A binder for this site on a bacterial glutathione peroxidase has to cover a helical surface rich in aromatic side chains, leucine and methionine, while also accommodating the charged and polar groups at its edges. The starting design is a 63-residue minibinder that meets it with two helices. Every structure and effect on binding described here comes from computational prediction, so each is a plausible estimate and not a measurement.

Target: MMSGVYDVSINNMEGRPIELSEYKGKVLLIVNVASRCGYTPQYKGLQALHEKYESKGLCILAFPCNDFADQEPGSEQEIREFCDSKYGVKFYVFAKIKIRGSSPHPLYGYLEALQFPVMRAEGVKAKLFQGFANMMFWLKVGRSPGVGEVQWNFHKFIISQEGEVKGHFASDCDPFNSKIITCIEQELGK

Starting binder: MSPFRAKQSRSFQQLLDDLLDTAEETDGDLSDQARERADIATRFLGENFPEEHRRFMRRRGLQ

Predicted starting complex, target first:
């Protein structure tokens, strides 16, 4: 049984293992990403968060994932080229992972097992997205999403300097959503 | 087709109808998002319910 986020090993784009304990002391923003999603422009906001908070101790860890509507089909090299050329990404992007199915990556197995409540955007657009995402999940998985499960591309988790999950935000929460910013700043100010 | 799969198909077709109606009846960002999602949903309807997909596309005039 995994006892904390720092017990996880992840692979960089070259396939080399990296221990998440190397990021101990940083506030982490963990995000599953895709290059062919309507939310892919969120890379711009994620880069802006990196620029604003990296020197203050924020570390953004992005994990490409093809499980949600096959929206990340490319190789690691293609993903790296896309991130650099389209969005000038300077934060960490890792090797592609699985989140759904029989063999999810241990990082996401841990995060989902915590059942941390998901914060969603409000309004008509958010309700339409939630209905769509729930239906797509139901079609693929055969059940409704459980509490804390990742339903779509661009879910964000915020991890304290000590490795504790402090927030889980759905796809429709823009990177500069006030609740994300508040969470980041609270954790950085400890 | 099992009753569970039949319910999935009907629910999914209703989602598609709602998305396409939204795309046609609104404009701007909401319409654009609805069109993208309708495209995604149409693909999955075809992959999971091919006969229903054919009938749905004919009903909507989208062949």
């Amino acid at each position: 049984m995994m006892s904390g986020v720092y017990d996880v090993s992840i692979n960089n784009m070259e396939g080399r293992p990296i221990e998440l304990s190397e990021y101990k002391g940083k506030v982490l923003l963990i995000v599953n990403v895709a290059s062919r999603c309507g939310y892919t422009p969120q890379y711009k906001g994620l880069q802006a968060l990196h620029e604003k908070y990296e020197s203050k101790g924020l570390c953004i860890l992005a994990f490409p994932c093809n499980d949600f509507a096959d929206q990340e089909p490319g190789s690691e090299q293609e993903i790296r080229e896309f991130c650099d050329s389209k969005y000038g990404v300077k934060f960490y992007v890792f090797a592609k992972i699985k989140i759904r199915g029989s063999s999810p990556h241990p990082l996401y197995g841990y995060l989902e097992a915590l059942q941390f409540p998901v914060m969603r955007a409000e309004g008509v657009k958010a309700k339409l997205f939630q209905g769509f995402a729930n239906m797509m999940f139901w079609l693929k998985v055969g059940r409704s999403p459980g509490v804390g499960e990742v339903q779509w591309n661009f879910h964000k988790f915020i991890i304290s300097q000590e490795g504790e999950v402090k927030g889980h935000f759905a796809s429709d929460c823009d990177p500069f959503n006030s609740k994300i910013i508040t969470c980041i700043e609270q954790e950085l100010g400890k | 087709m099992s009753p569970f799969r039949a319910k999935q198909s009907r629910s999914f077709q209703q989602l598609l109808d709602d998305l396409l109606d939204t795309a046609e009846e609104t404009d701007g960002d909401l319409s654009d998002q609805a069109r993208e999602r309708a495209d995604i949903a149409t693909r999955f309807l075809g992959e999971n319910f091919p006969e229903e997909h054919r009938r749905f596309m004919r009903r909507r005039g989208l062949q």

Each mutant is built on the running best and compared with it. Edited positions always belong to the binder.

The first mutant changes E to K at position 36 and R to T at position 37, in helix 2. E36 hydrogen-bonds to the backbone of target G38, while R37 hydrogen-bonds to target Y39 and lies against F129 and F132. Predicted affinity falls sharply, and the mutant cannot be placed reliably. Reversing one charge and shortening the neighboring side chain may remove both anchors, but their effects cannot be separated.

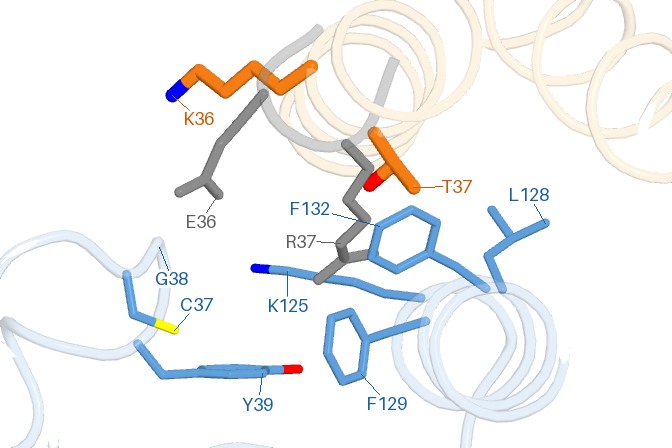
E to K at position 36 and R to T at position 37 near target G38, Y39, F129 and F132, with old side chains gray, new ones orange and target residues blue. These views use one predicted model apiece and draw its polar contacts as dashes; the discussion ignores those that don't recur across predictions.

Next comes I to Q at position 40, where the isoleucine rests on target F132. This edit is predicted to impair binding, and it leaves the pose uncertain. A long, flexible amide is probably a poor substitute for a compact, branched side chain beside an aromatic ring.

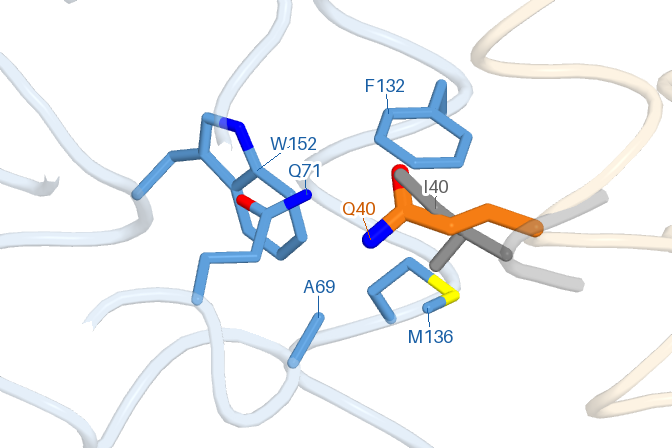
I to Q at position 40, with target F132, M136 and W152.

Another mutant pairs L to R at position 15, in helix 1, with I to A at position 40. Both original residues touch target F132, and L15 also meets M135. It is predicted to bind much more weakly, with no dependable pose. Either a charge on this nonpolar patch or the packing lost with alanine could be responsible.

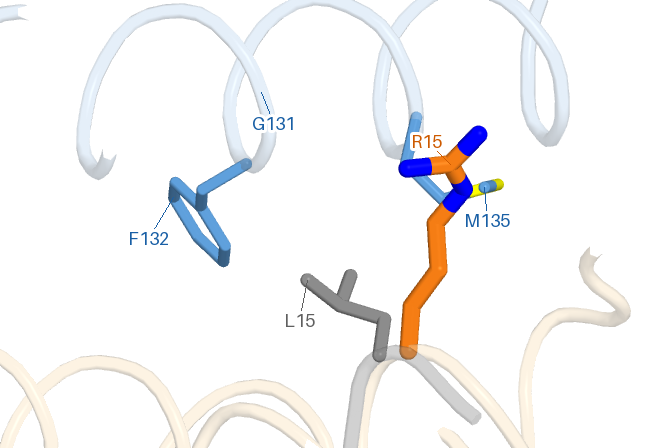
L to R at position 15, laid onto the earlier pose, with target G131, F132 and M135.

K to L at position 7 is tried with N to L at position 48. K7 only grazes target W138, and N48 only grazes L139. The mutant ranks lower, and its placement is unclear. Such faint original contacts do not explain the drop.

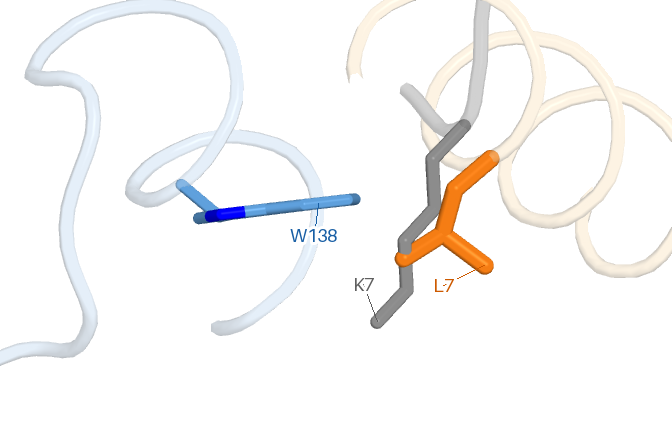
K to L at position 7, beside target W138.

The next mutant makes R to M at position 37 and I to T at position 40, replacing the arginine that reaches target Y39, F129 and F132 and the isoleucine on F132. Predicted affinity rises. M37 gives up the hydrogen bond but lies against all three rings, while T40 keeps F132 and adds M136. Elsewhere, binder L19 and L30 gain contact with target F129, and the salt bridge from binder D29 to target K125 disappears. Methionine plausibly offers arginine's reach without its charge, and threonine retains isoleucine's branching, though neither edit can be credited alone. Both are carried into the new running best.

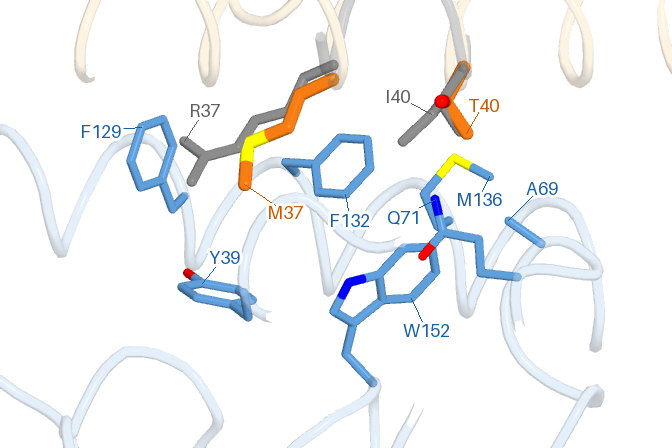
R to M at position 37 and I to T at position 40, with target Y39, F129, F132 and M136.

T to V at position 22 alters a helix 1 residue that brushes target L128. Predicted affinity is essentially unchanged. Valine does settle against L128, but this small nonpolar gain apparently counts for little, and T22 stays.

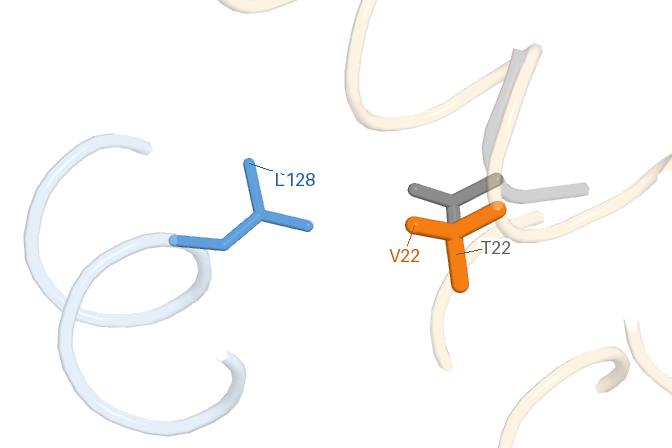
T to V at position 22, beside target L128.

Q to Y at position 33 replaces a helix 2 glutamine lying on target F129. The mutant ranks about level with the running best and is not kept. Y33 hydrogen-bonds to target Y39 and contacts Y39, K125 and F129, but binder L19 and L30 lose F129. The gains and losses may cancel.

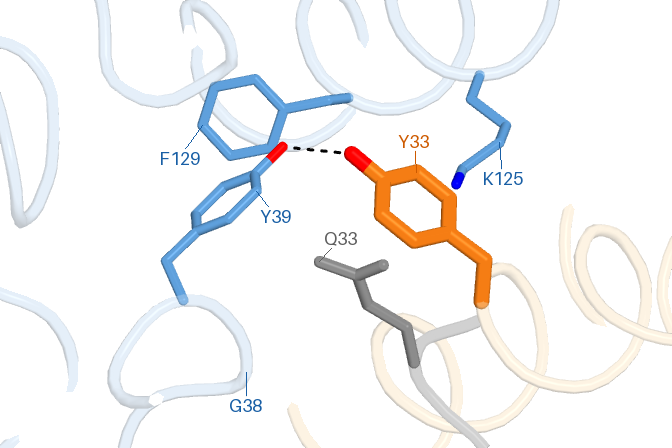
Q to Y at position 33, with target Y39, K125 and F129.

In helix 1, F to Y at position 4 is combined with L to T at position 19. F4 skims target W138 and L139, whereas L19 sits against L128, F129 and F132. The pair is predicted to impair binding severely. Y4 forms hydrogen bonds to target W138 and the backbone of G142, but T19 retains only a glancing contact with L128. Lost packing at position 19 is the likelier cause, although this mutant does not isolate it.

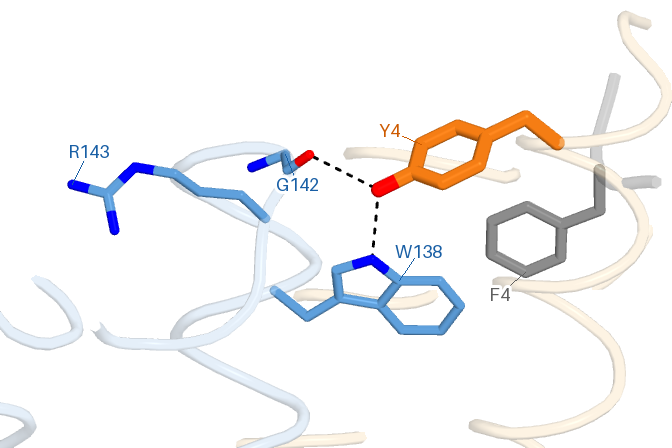
F to Y at position 4, with the old binder laid onto the new pose, near target W138 and G142.

L to M at position 45 changes a helix 2 residue just within reach of target L139. Predicted binding stays about the same. M45 makes no lasting contact with the target, which suggests a peripheral position, and the leucine is retained.

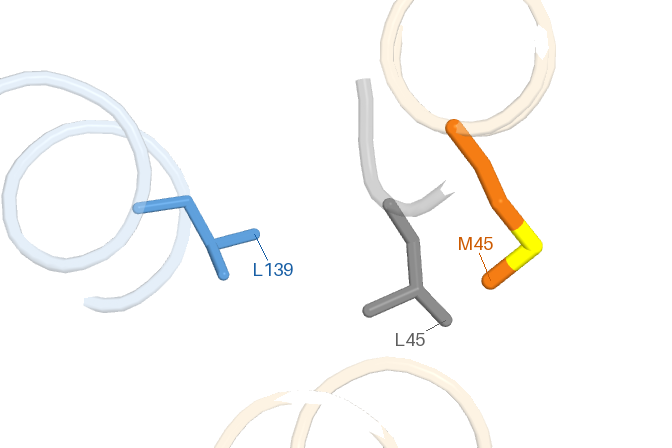
L to M at position 45, near target L139.

L to F at position 19 is then tested alone, at the leucine that touches target L128, F129 and F132. This mutant is predicted to bind far more weakly. F19 keeps L128 and F132 but misses F129, and binder E36 loses a hydrogen bond to target Q71. Together with the threonine mutant, this suggests that the spot needs leucine's size and shape as well as its nonpolar character.

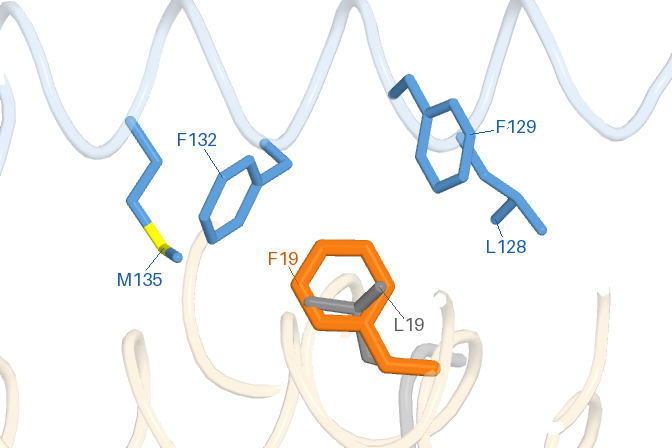
L to F at position 19, with target L128, F129 and F132.

One mutant carries L to F at position 15 and L to F at position 30. L15 contacts target G131, F132 and M135, and L30 contacts K125 and F129. Predicted affinity falls. F15 trades M135 for L128, and F30 leaves F129 to lie on V124, K125 and L128. The two rigid rings may disturb how the helices sit, but the share of each is unknown.

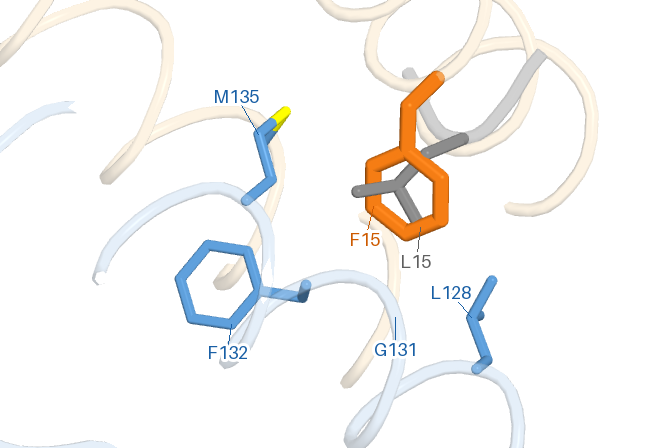
L to F at position 15, with target L128, G131, F132 and M135.

Q to M at position 33 returns to the glutamine on target F129. The edit is predicted to improve binding. M33 keeps F129 and adds K125, while binder M37 picks up target L128. A flexible, nonpolar chain may fit between the ring and the lysine's hydrocarbon stem better than an amide or a bulky tyrosine does. Binder L19 and L30 lose F129 and E36 loses Q71 here too, so those losses alone cannot explain the earlier drops. M33 joins the running best.

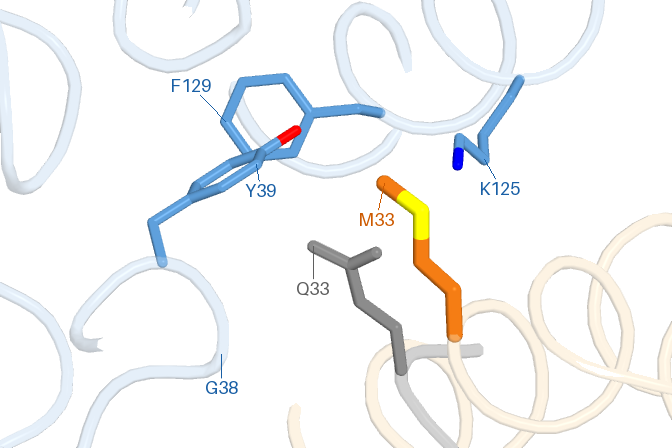
Q to M at position 33, with target Y39, K125 and F129.

L to F at position 15 now appears with N to L at position 48. In the running best, L15 touches target G131 and M135, and N48 lightly meets L139. The ranking hardly moves, and neither edit is adopted. F15 adds F132, while L48 remains marginal. Both seem tolerated in this background, which hints that their earlier partners, F30 and L7, were the costlier edits.

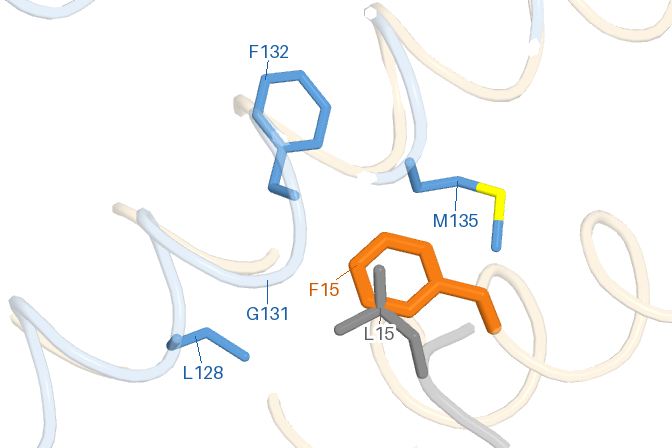
L to F at position 15, beside target G131, F132 and M135.

F to A at position 12 removes a helix 1 ring that rests on target M135, W138 and L139. The mutant is predicted to bind more tightly. The pose shifts, and A12 touches only L139. Binder K7 now lies against target W138, and Q8 both contacts L139 and hydrogen-bonds to its backbone, although some packing further along the helix is lost. The ring may have been holding helix 1 away from a better fit. This mutant becomes the running best.

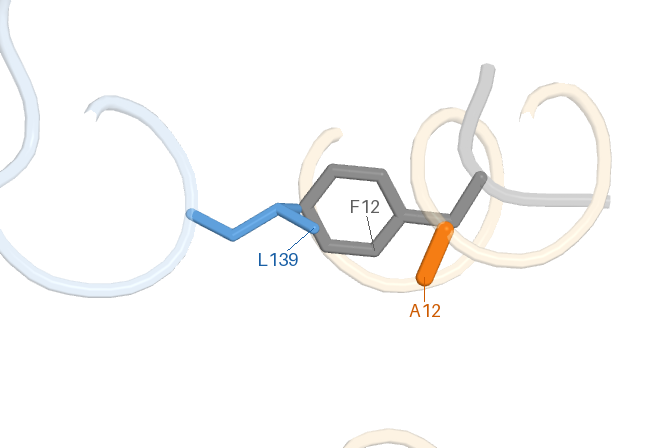
F to A at position 12, with the old binder laid onto the new pose, beside target L139.

Q to I at position 8 replaces the glutamine that lies on target W138 and L139 and bonds to the L139 backbone. Predicted affinity falls steeply. I8 touches the same residues but cannot make the hydrogen bond, and binder L19 loses target F132. The amide probably helps to fix this end of the helix in place.

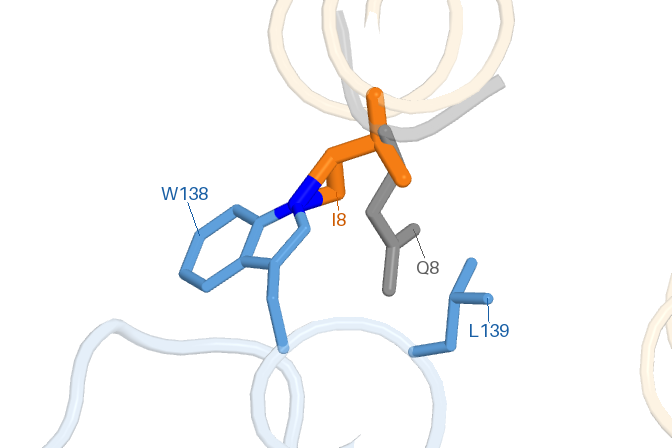
Q to I at position 8, with the old binder laid onto the new pose, near target W138 and L139.

The best design overall carries F to A at position 12, Q to M at position 33, R to M at position 37 and I to T at position 40. It ranks far higher than the start, and its interface is predicted with confidence.

Final binder: MSPFRAKQSRSAQQLLDDLLDTAEETDGDLSDMAREMADTATRFLGENFPEEHRRFMRRRGLQ

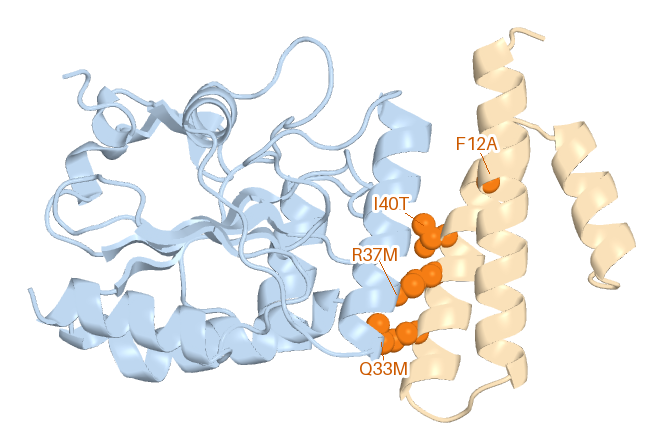
The final complex, with the target pale blue, the binder pale orange and side chains that differ from the start as orange spheres.

The predictions favor a binder that covers target L128, F129, F132 and M135 with well-fitted nonpolar side chains: leucine at positions 15, 19 and 30, and flexible methionine at 33 and 37. Position 40 appears to suit a compact, branched residue such as threonine, against target F132 and W152. Near target W138 and L139, the preference is for a small residue at position 12 and a glutamine at position 8 that can bond to the backbone. In the final model, binder F44 covers target M136 and L139 and D29 pairs with target K125, while binder E47 sits near the like-charged target D70, though none of these three positions is tested.

The predictions argue against aromatic bulk at positions 12 and 19, a long amide at 40 and isoleucine at 8. Less certainly, because these edits come in pairs, they also disfavor charge at 15, a short side chain at 19 or 37, lysine at 36 and a ring at 30. Nonpolar swaps at the fringe, at positions 7, 22, 45 and 48, bring no predicted gain.